Mutating a minibinder against a Leptospira UPF0102 protein

The target was the UPF0102 protein EHR08_14525 from Leptospira, and the sequence used may represent one domain of it. Its binding site combined hydrophobic side chains from strands and a neighbouring helix with a border of polar and charged residues.

Target sequence: MRKKTDLGRSGEDLAAEFLDSLGHTILFRNFRKSFGELDIISLENDSLHCSEVKTWDMRSGFHPLECFHETKRKRMRKVYYYLLKEVPAFCHLTPSFNLIHITEKKEVRFYSSIF

Starting minibinder, 64 residues: SSPKERALARFVRILRDLGATEEEVERLRRFYERVKGQSLETLIRLLDAVVAAILYRVLERAAQ

Backbone model:
Amino acid sequence: MRKKTDLGRSGEDLAAEFLDSLGHTILFRNFRKSFGELDIISLENDSLHCSEVKTWDMRSGFHPLECFHETKRKRMRKVYYYLLKEVPAFCHLTPSFNLIHITEKKEVRFYSSIF
Amino acid sequence: SSPKERALARFVRILRDLGATEEEVERLRRFYERVKGQSLETLIRLLDAVVAAILYRVLERAAQ
Repeated sequence: MRKKTDLGRSGEDLAAEFLDSLGHTILFRNFRKSFGELDIISLENDSLHCSEVKTWDMRSGFHPLECFHETKRKRMRKVYYYLLKEVPAFCHLTPSFNLIHITEKKEVRFYSSIF
Repeated sequence: SSPKERALARFVRILRDLGATEEEVERLRRFYERVKGQSLETLIRLLDAVVAAILYRVLERAAQ
């Protein structure tokens, strides 16, 4: 707890701050169920943003978007559908599934609506 | 007060009655400032979504 705050912000904290700077309101962080998880769920106007945060050094040839294999996408969608059932007020919002990549230099790269 | 401000006040009262924290109430107020330019109908729908998200967490806390 104190170590990340004292030495610098976590990648997820940087992602949340970035989304806030874009006008998002963070609704949930680390929303986990047995069938899937979402790192950040936020609202910007009428768009419900479901974001995965990756704090990765790029390996030779590997792109962060390659981490969104079919299984990961299915788990993210399962959490979204669970939220629609549990929070019916979300039914009129347009979903967006995003990747937020935090580089080793703490730069934020935002890939919206990737699926 | 304006109809938009009255709608916000009603949602704030609901949150407090159901056990939301003042930090959670302030989150709703900050959201309102971002969306208060919308029509009243749209504003109420968006406020309702944020309130519902807060109440989900309130209920989750209470179930522990």

All structures and binding outcomes described here were computed, with no experimental measurements behind them.

In the starting model, the binder's second helix lay against target Asp20, Gly23, His24, Thr25 and Leu43. Its third helix ran from target Asp46 and His92, past Leu27, Phe28 and Phe90, to Tyr82. Each round compared one mutation with the parent sequence, meaning the best design up to that point.

The first round tested A49K in the binder's third helix, where Ala49 rested against target Ala89 and Phe90. Predicted binding went down sharply, and the parent sequence was kept. The variant could not be placed reliably on the target, so its contacts were unknown. A long, charged lysine probably suited this hydrophobic spot much less than a methyl group did.

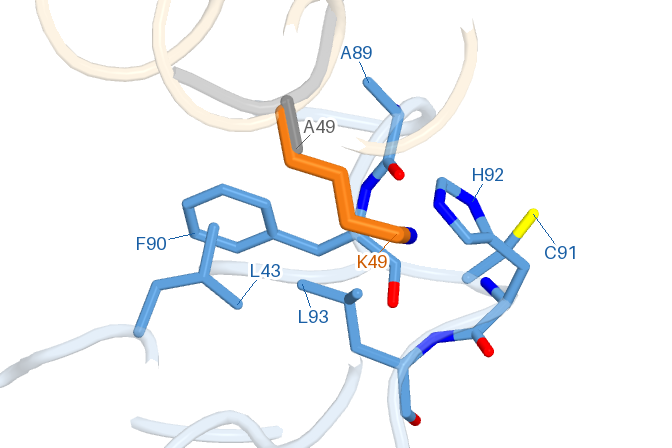
A49K overlaid on the parent's pose near target Ala89 and Phe90, with the old side chain gray, the new one orange and target residues blue. Here and below, any dashes link polar atoms that lie close in one sampled model; a bond that most other predictions lack is treated as absent in the text.

Round two tried A49W, replacing the same alanine beside target Ala89 and Phe90 with tryptophan. The computed verdict was that it destabilized binding, and it was set aside. Again no dependable pose emerged. Tryptophan is uncharged and largely hydrophobic, which suggested that bulk could be a problem here even without a charge.

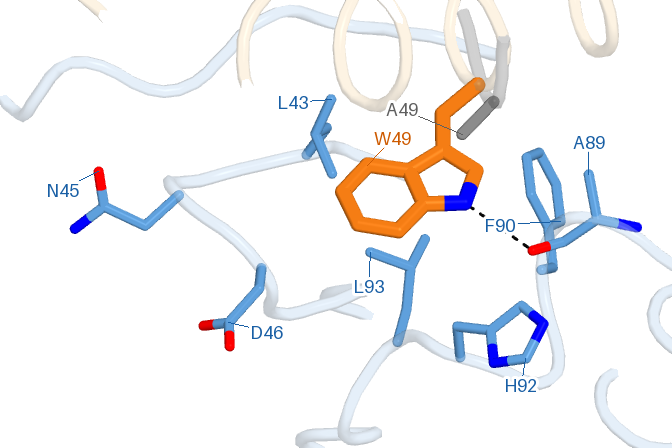
A49W among target Leu43, Ala89, Phe90, His92 and Leu93.

Round three moved to the binder's second helix with R27Y, where Arg27 lay against target Thr25. The predicted strength of binding shrank greatly, so arginine stayed. The model left the variant's position uncertain. One possibility was that a rigid aromatic ring could not adapt to the target strand as a flexible arginine could.

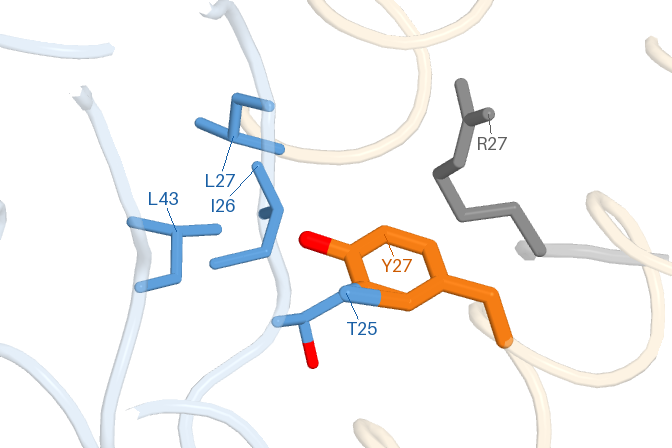
R27Y beside target Thr25, Ile26, Leu27 and Leu43.

In round four, A53G removed the methyl group with which binder Ala53 touched target Leu27, Phe28 and Phe90. Modelled affinity stood far below that of the parent sequence, and the mutation was dropped. There was no trustworthy complex to inspect, but glycine may have left a gap in this hydrophobic cluster or made the helix less stable.

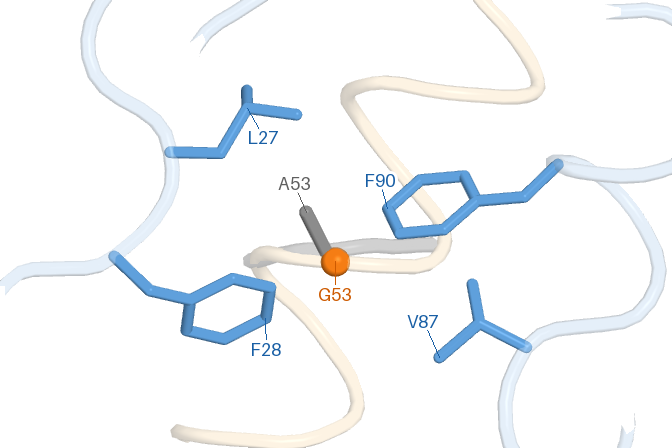
A53G overlaid on the parent's pose, with target Leu27, Phe28, Val87 and Phe90.

Round five tested Y56A. Binder Tyr56, on the third helix, lay against target Phe28, Phe31 and Val87 and formed a hydrogen bond with target Tyr82. Binding was predicted to fall steeply, and tyrosine was retained. The variant had no well-defined pose. Alanine offers neither a ring nor a hydroxyl, so it presumably gave up the aromatic packing and the hydrogen bond together.

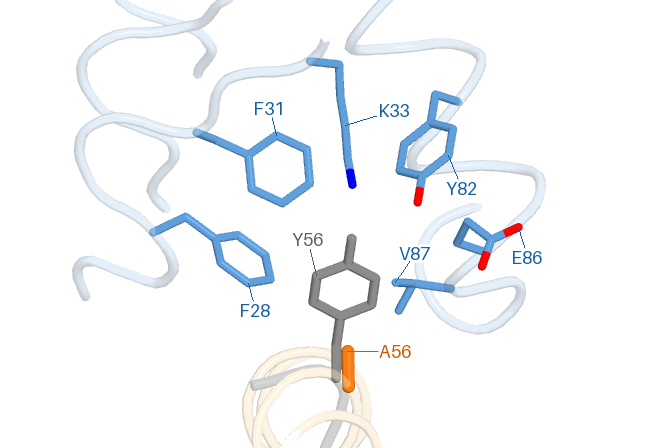
Y56A overlaid on the parent's pose near target Phe28, Phe31, Tyr82 and Val87.

Round six introduced L59R toward the end of the third helix, where binder Leu59 had no consistent contact with the target. The prediction classed it as stabilizing for binding, and L59R entered the parent sequence. Arg59 only grazed target Glu86. Elsewhere, binder Arg45 gained a salt bridge to target Asp46, while binder Leu46 and Val50 lost their respective contacts with target Asn45 and Leu27. A positive charge near the glutamate plausibly helped, although so light a contact could not establish the cause.

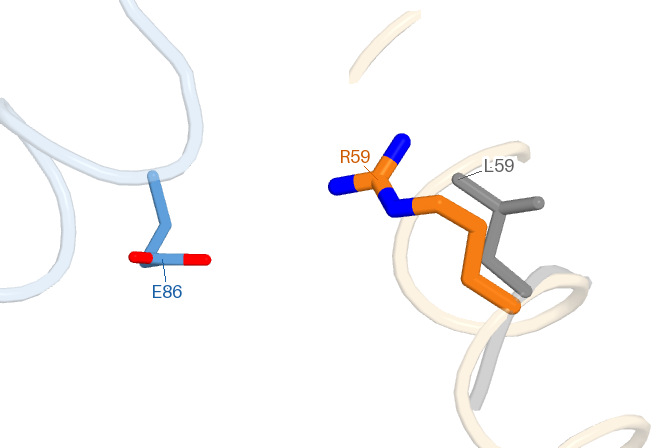
L59R beside target Glu86.

Round seven applied Y56I to the new parent sequence. Here binder Tyr56 nestled among target Phe28, Phe31, Tyr82, Glu86 and Val87, with hydrogen bonds to target Lys33 and Tyr82. The expected strength of binding shrank severely, and the mutation was discarded. No reliable arrangement was found. Hydrophobic character alone seemed insufficient, since isoleucine lacks both the flat face and the polar tip of tyrosine.

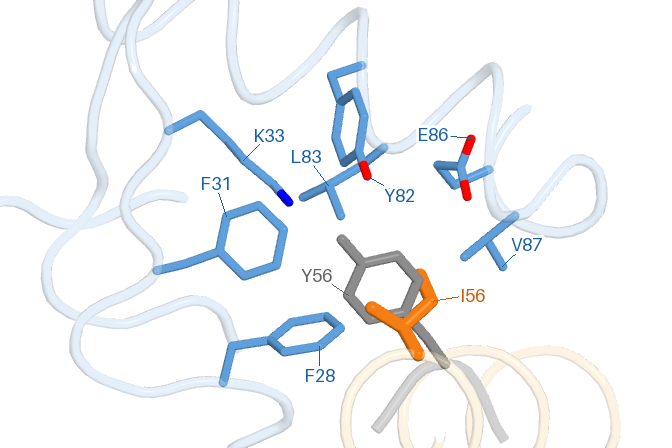
Y56I among target Phe28, Phe31, Lys33, Tyr82, Glu86 and Val87.

In round eight, A52G shortened a third-helix residue that only brushed target Val87 and Ala89. Predicted affinity stood far above that of the parent sequence, and A52G was carried forward with L59R. Gly52 kept a faint contact with target Val87. Binder Asp48 now met target Ala89, and binder Arg59 formed a salt bridge with target Glu86 and a hydrogen bond to its backbone, though binder Tyr56 lost its packing against target Val87. Glycine usually costs a helix some stability, but removing this methyl group may have let the helix settle closer to the target, bringing other side chains within reach.

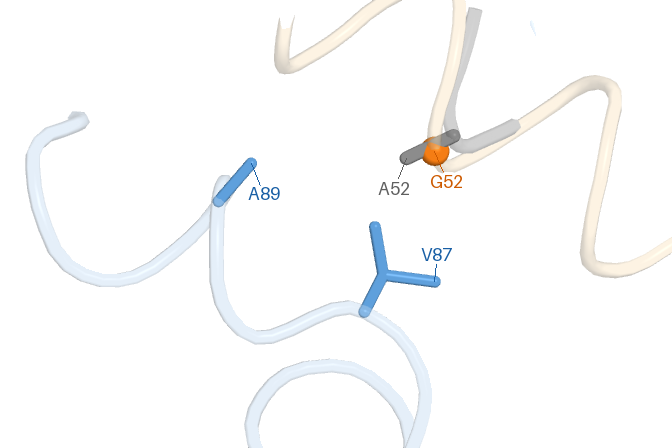
A52G beside target Val87 and Ala89.

Round nine tested Y56H. In the updated parent, binder Tyr56 contacted target Phe28, Phe31, Tyr82 and Glu86 and still formed hydrogen bonds with target Lys33 and Tyr82. Computed binding went down a long way, leaving the parent unchanged. The variant's placement was unresolved. Histidine is aromatic and can form hydrogen bonds, but its smaller, more polar ring probably could not both cover the phenylalanines and reach the same polar partners.

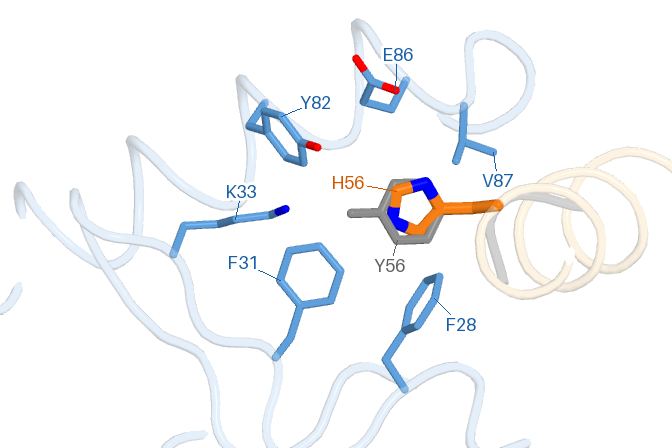
Y56H overlaid on the parent's pose near target Phe28, Phe31, Lys33 and Tyr82.

Round ten tried A49F, at a stage when binder Ala49 rested on target Phe90. It was modelled as strongly destabilizing for binding and was not kept. The phenylalanine reached target Leu43, Ala89, Phe90, His92 and Leu93, but binder Arg45 lost contact with target His92, and binder Asp48 with target Ala89. The ring may have propped the helix away from the surface, so that a wider reach for one side chain came at its neighbours' expense.

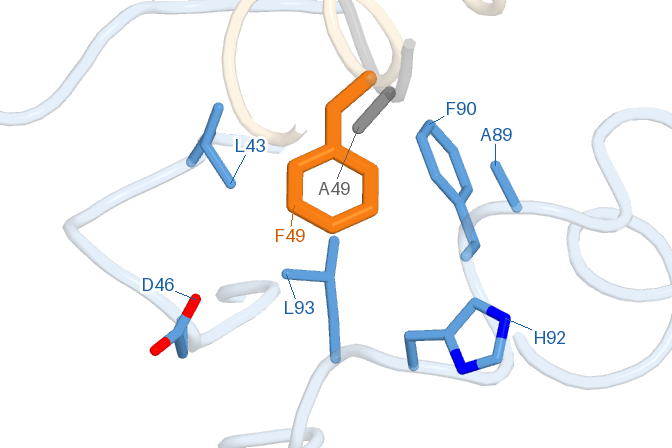
A49F among target Leu43, Ala89, Phe90, His92 and Leu93.

In round eleven, A53Y placed tyrosine where binder Ala53 sat against target Leu27 and Phe28. The predicted strength of binding dropped heavily, so alanine remained. Without a credible pose, crowding was only a likely explanation. Taken with A53G, the result suggested a space that suited a methyl group but could not take a large ring.

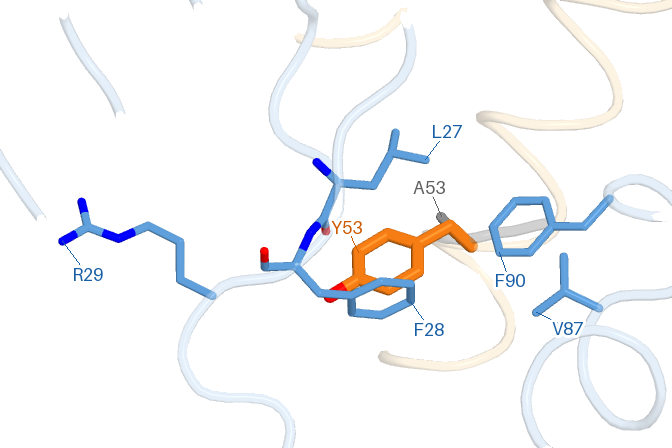
A53Y overlaid on the parent's pose near target Leu27, Phe28 and Phe90.

Round twelve tested G52Y, replacing the binder glycine that lightly touched target Val87. Computed affinity lay far below that of the parent sequence, and glycine stayed. The model did not settle on a binding geometry. The predicted preference for glycine over both alanine and tyrosine fitted the idea that this part of the helix needed to approach the target closely.

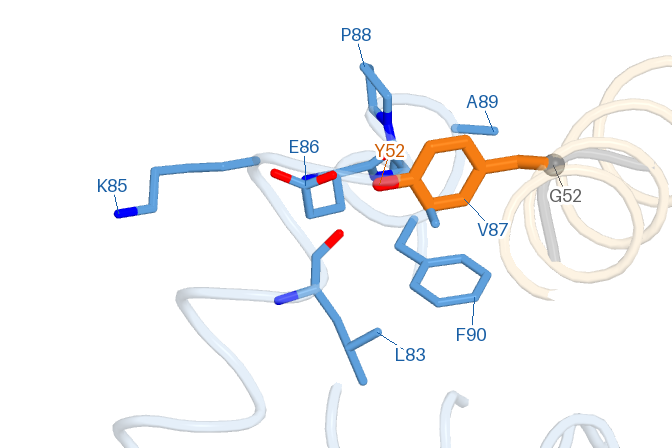
G52Y overlaid on the parent's pose near target Glu86, Val87, Pro88 and Ala89.

Round thirteen introduced Y56R, exchanging the tyrosine that packed against target Phe28, Phe31, Tyr82 and Glu86 and hydrogen-bonded to target Lys33 and Tyr82. Predicted binding fell sharply, and the mutation was rejected. Its contacts could not be assigned with confidence. Arginine might in principle pair with target Glu86, but it would also bring positive charge near target Lys33. Like the other replacements, it probably failed to reproduce the fit of the tyrosine ring.

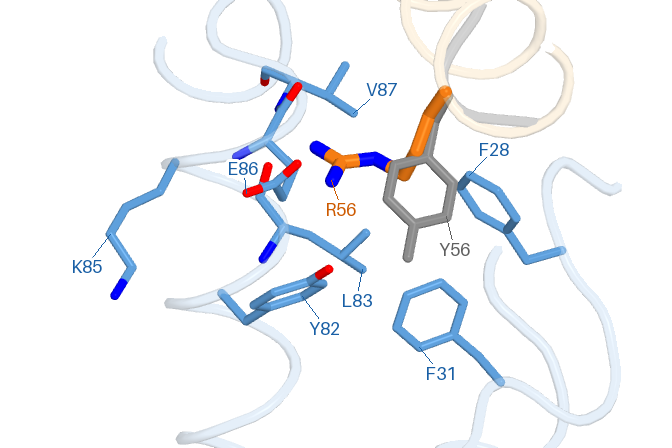
Y56R overlaid on the parent's pose near target Phe28, Phe31, Tyr82 and Glu86.

Round fourteen tried L46K early in the third helix, where binder Leu46 now leaned on target Leu43. The computed verdict was a large destabilization of binding, and leucine was retained. The lysine lay against target Asn45 instead, and binder Arg34 lost its hydrogen bond to target Thr25. A hydrophobic contact had apparently been surrendered without a compensating salt bridge to nearby target Asp46.

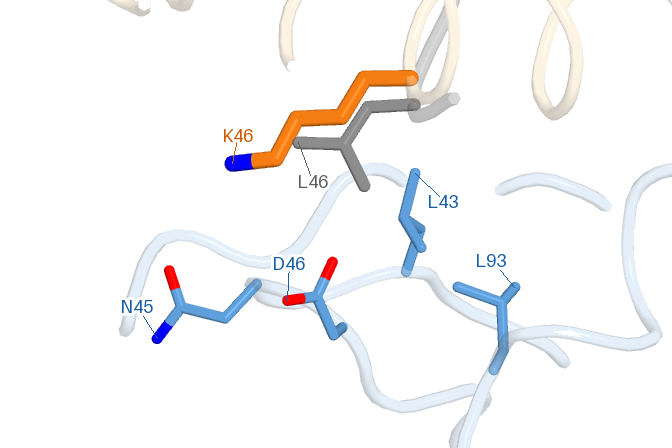
L46K beside target Leu43, Asn45, Asp46 and Leu93.

In round fifteen, L46E put the opposite charge in place of that leucine beside target Leu43. The modelled strength of binding shrank greatly, and the parent sequence was kept. Glutamate still touched target Leu43, but its carboxylate sat close to target Asp46, where repulsion was likely. With both charges disfavored, the simplest reading was that this position preferred a nonpolar side chain.

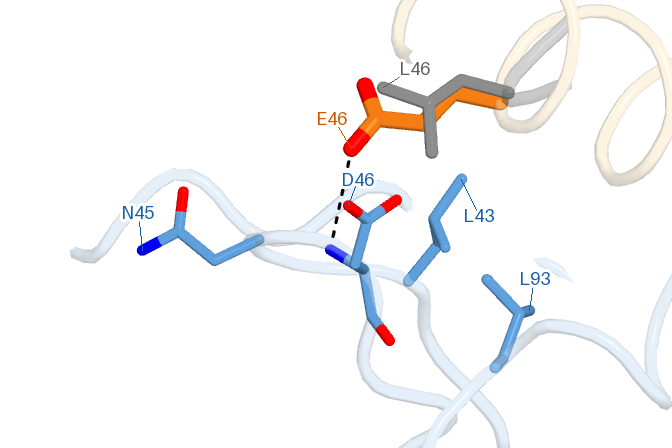
L46E beside target Leu43, Asn45, Asp46 and Leu93.

Round sixteen tested R45Q at the adjacent binder position, where Arg45 formed a salt bridge with target Asp46 and lay against target His92. Predicted affinity stood about level with that of the parent sequence, which therefore stayed as it was. Glutamine preserved the histidine contact and lost the salt bridge. That ion pair seemed to contribute little overall, as often happens when water competes for charged groups.

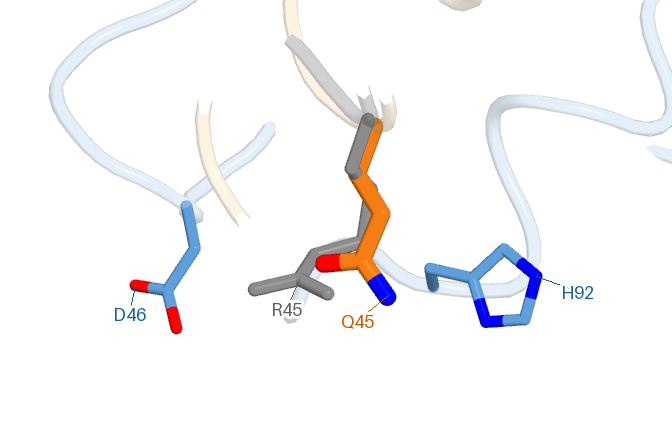
R45Q with target Asp46 and His92.

Round seventeen tried R27I in the second helix, where binder Arg27 no longer held a steady contact with the target. Predicted binding went up, and the mutation was kept. Ile27 just skimmed target Thr25 and Ile26. Binder Arg34 gained a hydrogen bond to the backbone of target Asp20 and contact with target Gly23, while binder Gln38, in a loop, gained a hydrogen bond to target Asn45. The salt bridge from binder Arg45 to target Asp46 disappeared. A compact aliphatic side chain may have seated the helix better than arginine or the tyrosine tried on an earlier parent, though its own faint contacts did not explain the gain.

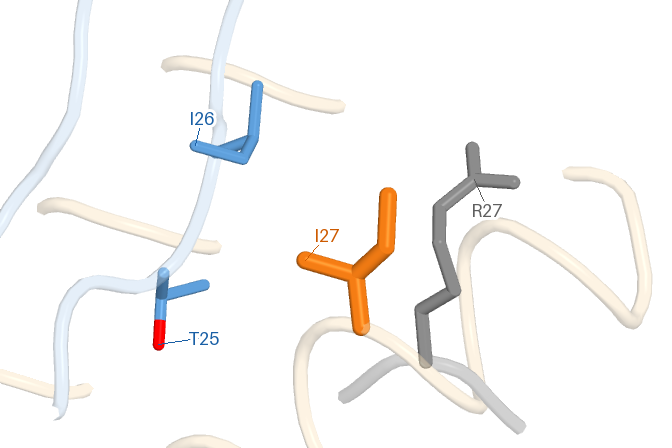
R27I beside target Thr25 and Ile26.

The best design overall was R27I/A52G/L59R. It was predicted to bind far better than the starting design, and its interface was modelled with confidence.

Final sequence: SSPKERALARFVRILRDLGATEEEVEILRRFYERVKGQSLETLIRLLDAVVGAILYRVRERAAQ

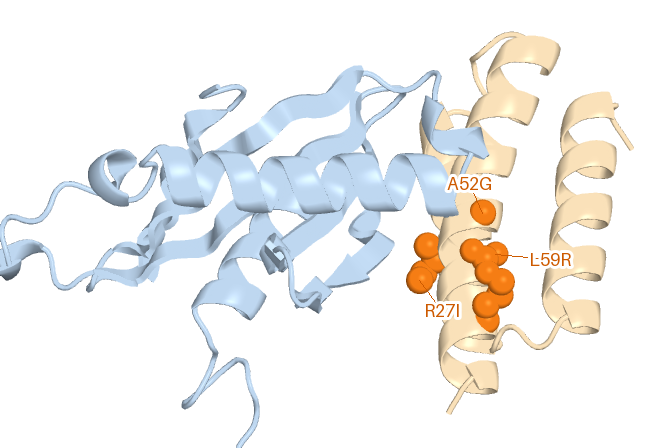
The whole final complex, with the target pale blue, the binder pale orange and the side chains that differ from the start as orange spheres.

Against this target, the predictions favored a third helix lying close to the hydrophobic patch. Binder position 56 called for tyrosine, with its ring against target Phe28 and Phe31 and hydrogen bonds to target Lys33 and Tyr82. Small residues were preferred nearby: alanine at binder position 49 against target Ala89 and Phe90, glycine at 52 near target Val87, and alanine at 53 against target Leu27, Phe28 and Phe90. Leucine was preferred to either charge at binder position 46.

Around that core, the predictions favored arginine at binder position 59 near target Glu86 and isoleucine at binder position 27, while position 45 accepted arginine or glutamine. The final model also placed binder Phe31 against target Thr25 and Leu43, binder Arg30 and Arg34 in salt bridges with target Asp20, binder Arg57 against the backbone of target Leu27, and binder Glu60 in a salt bridge with target Lys33, although no mutation tested these. The binder changes to avoid, according to the predictions, were bulky side chains at 49, 52 or 53, glycine at 53, a charge at 46, tyrosine at 27, and any of the tested replacements for Tyr56.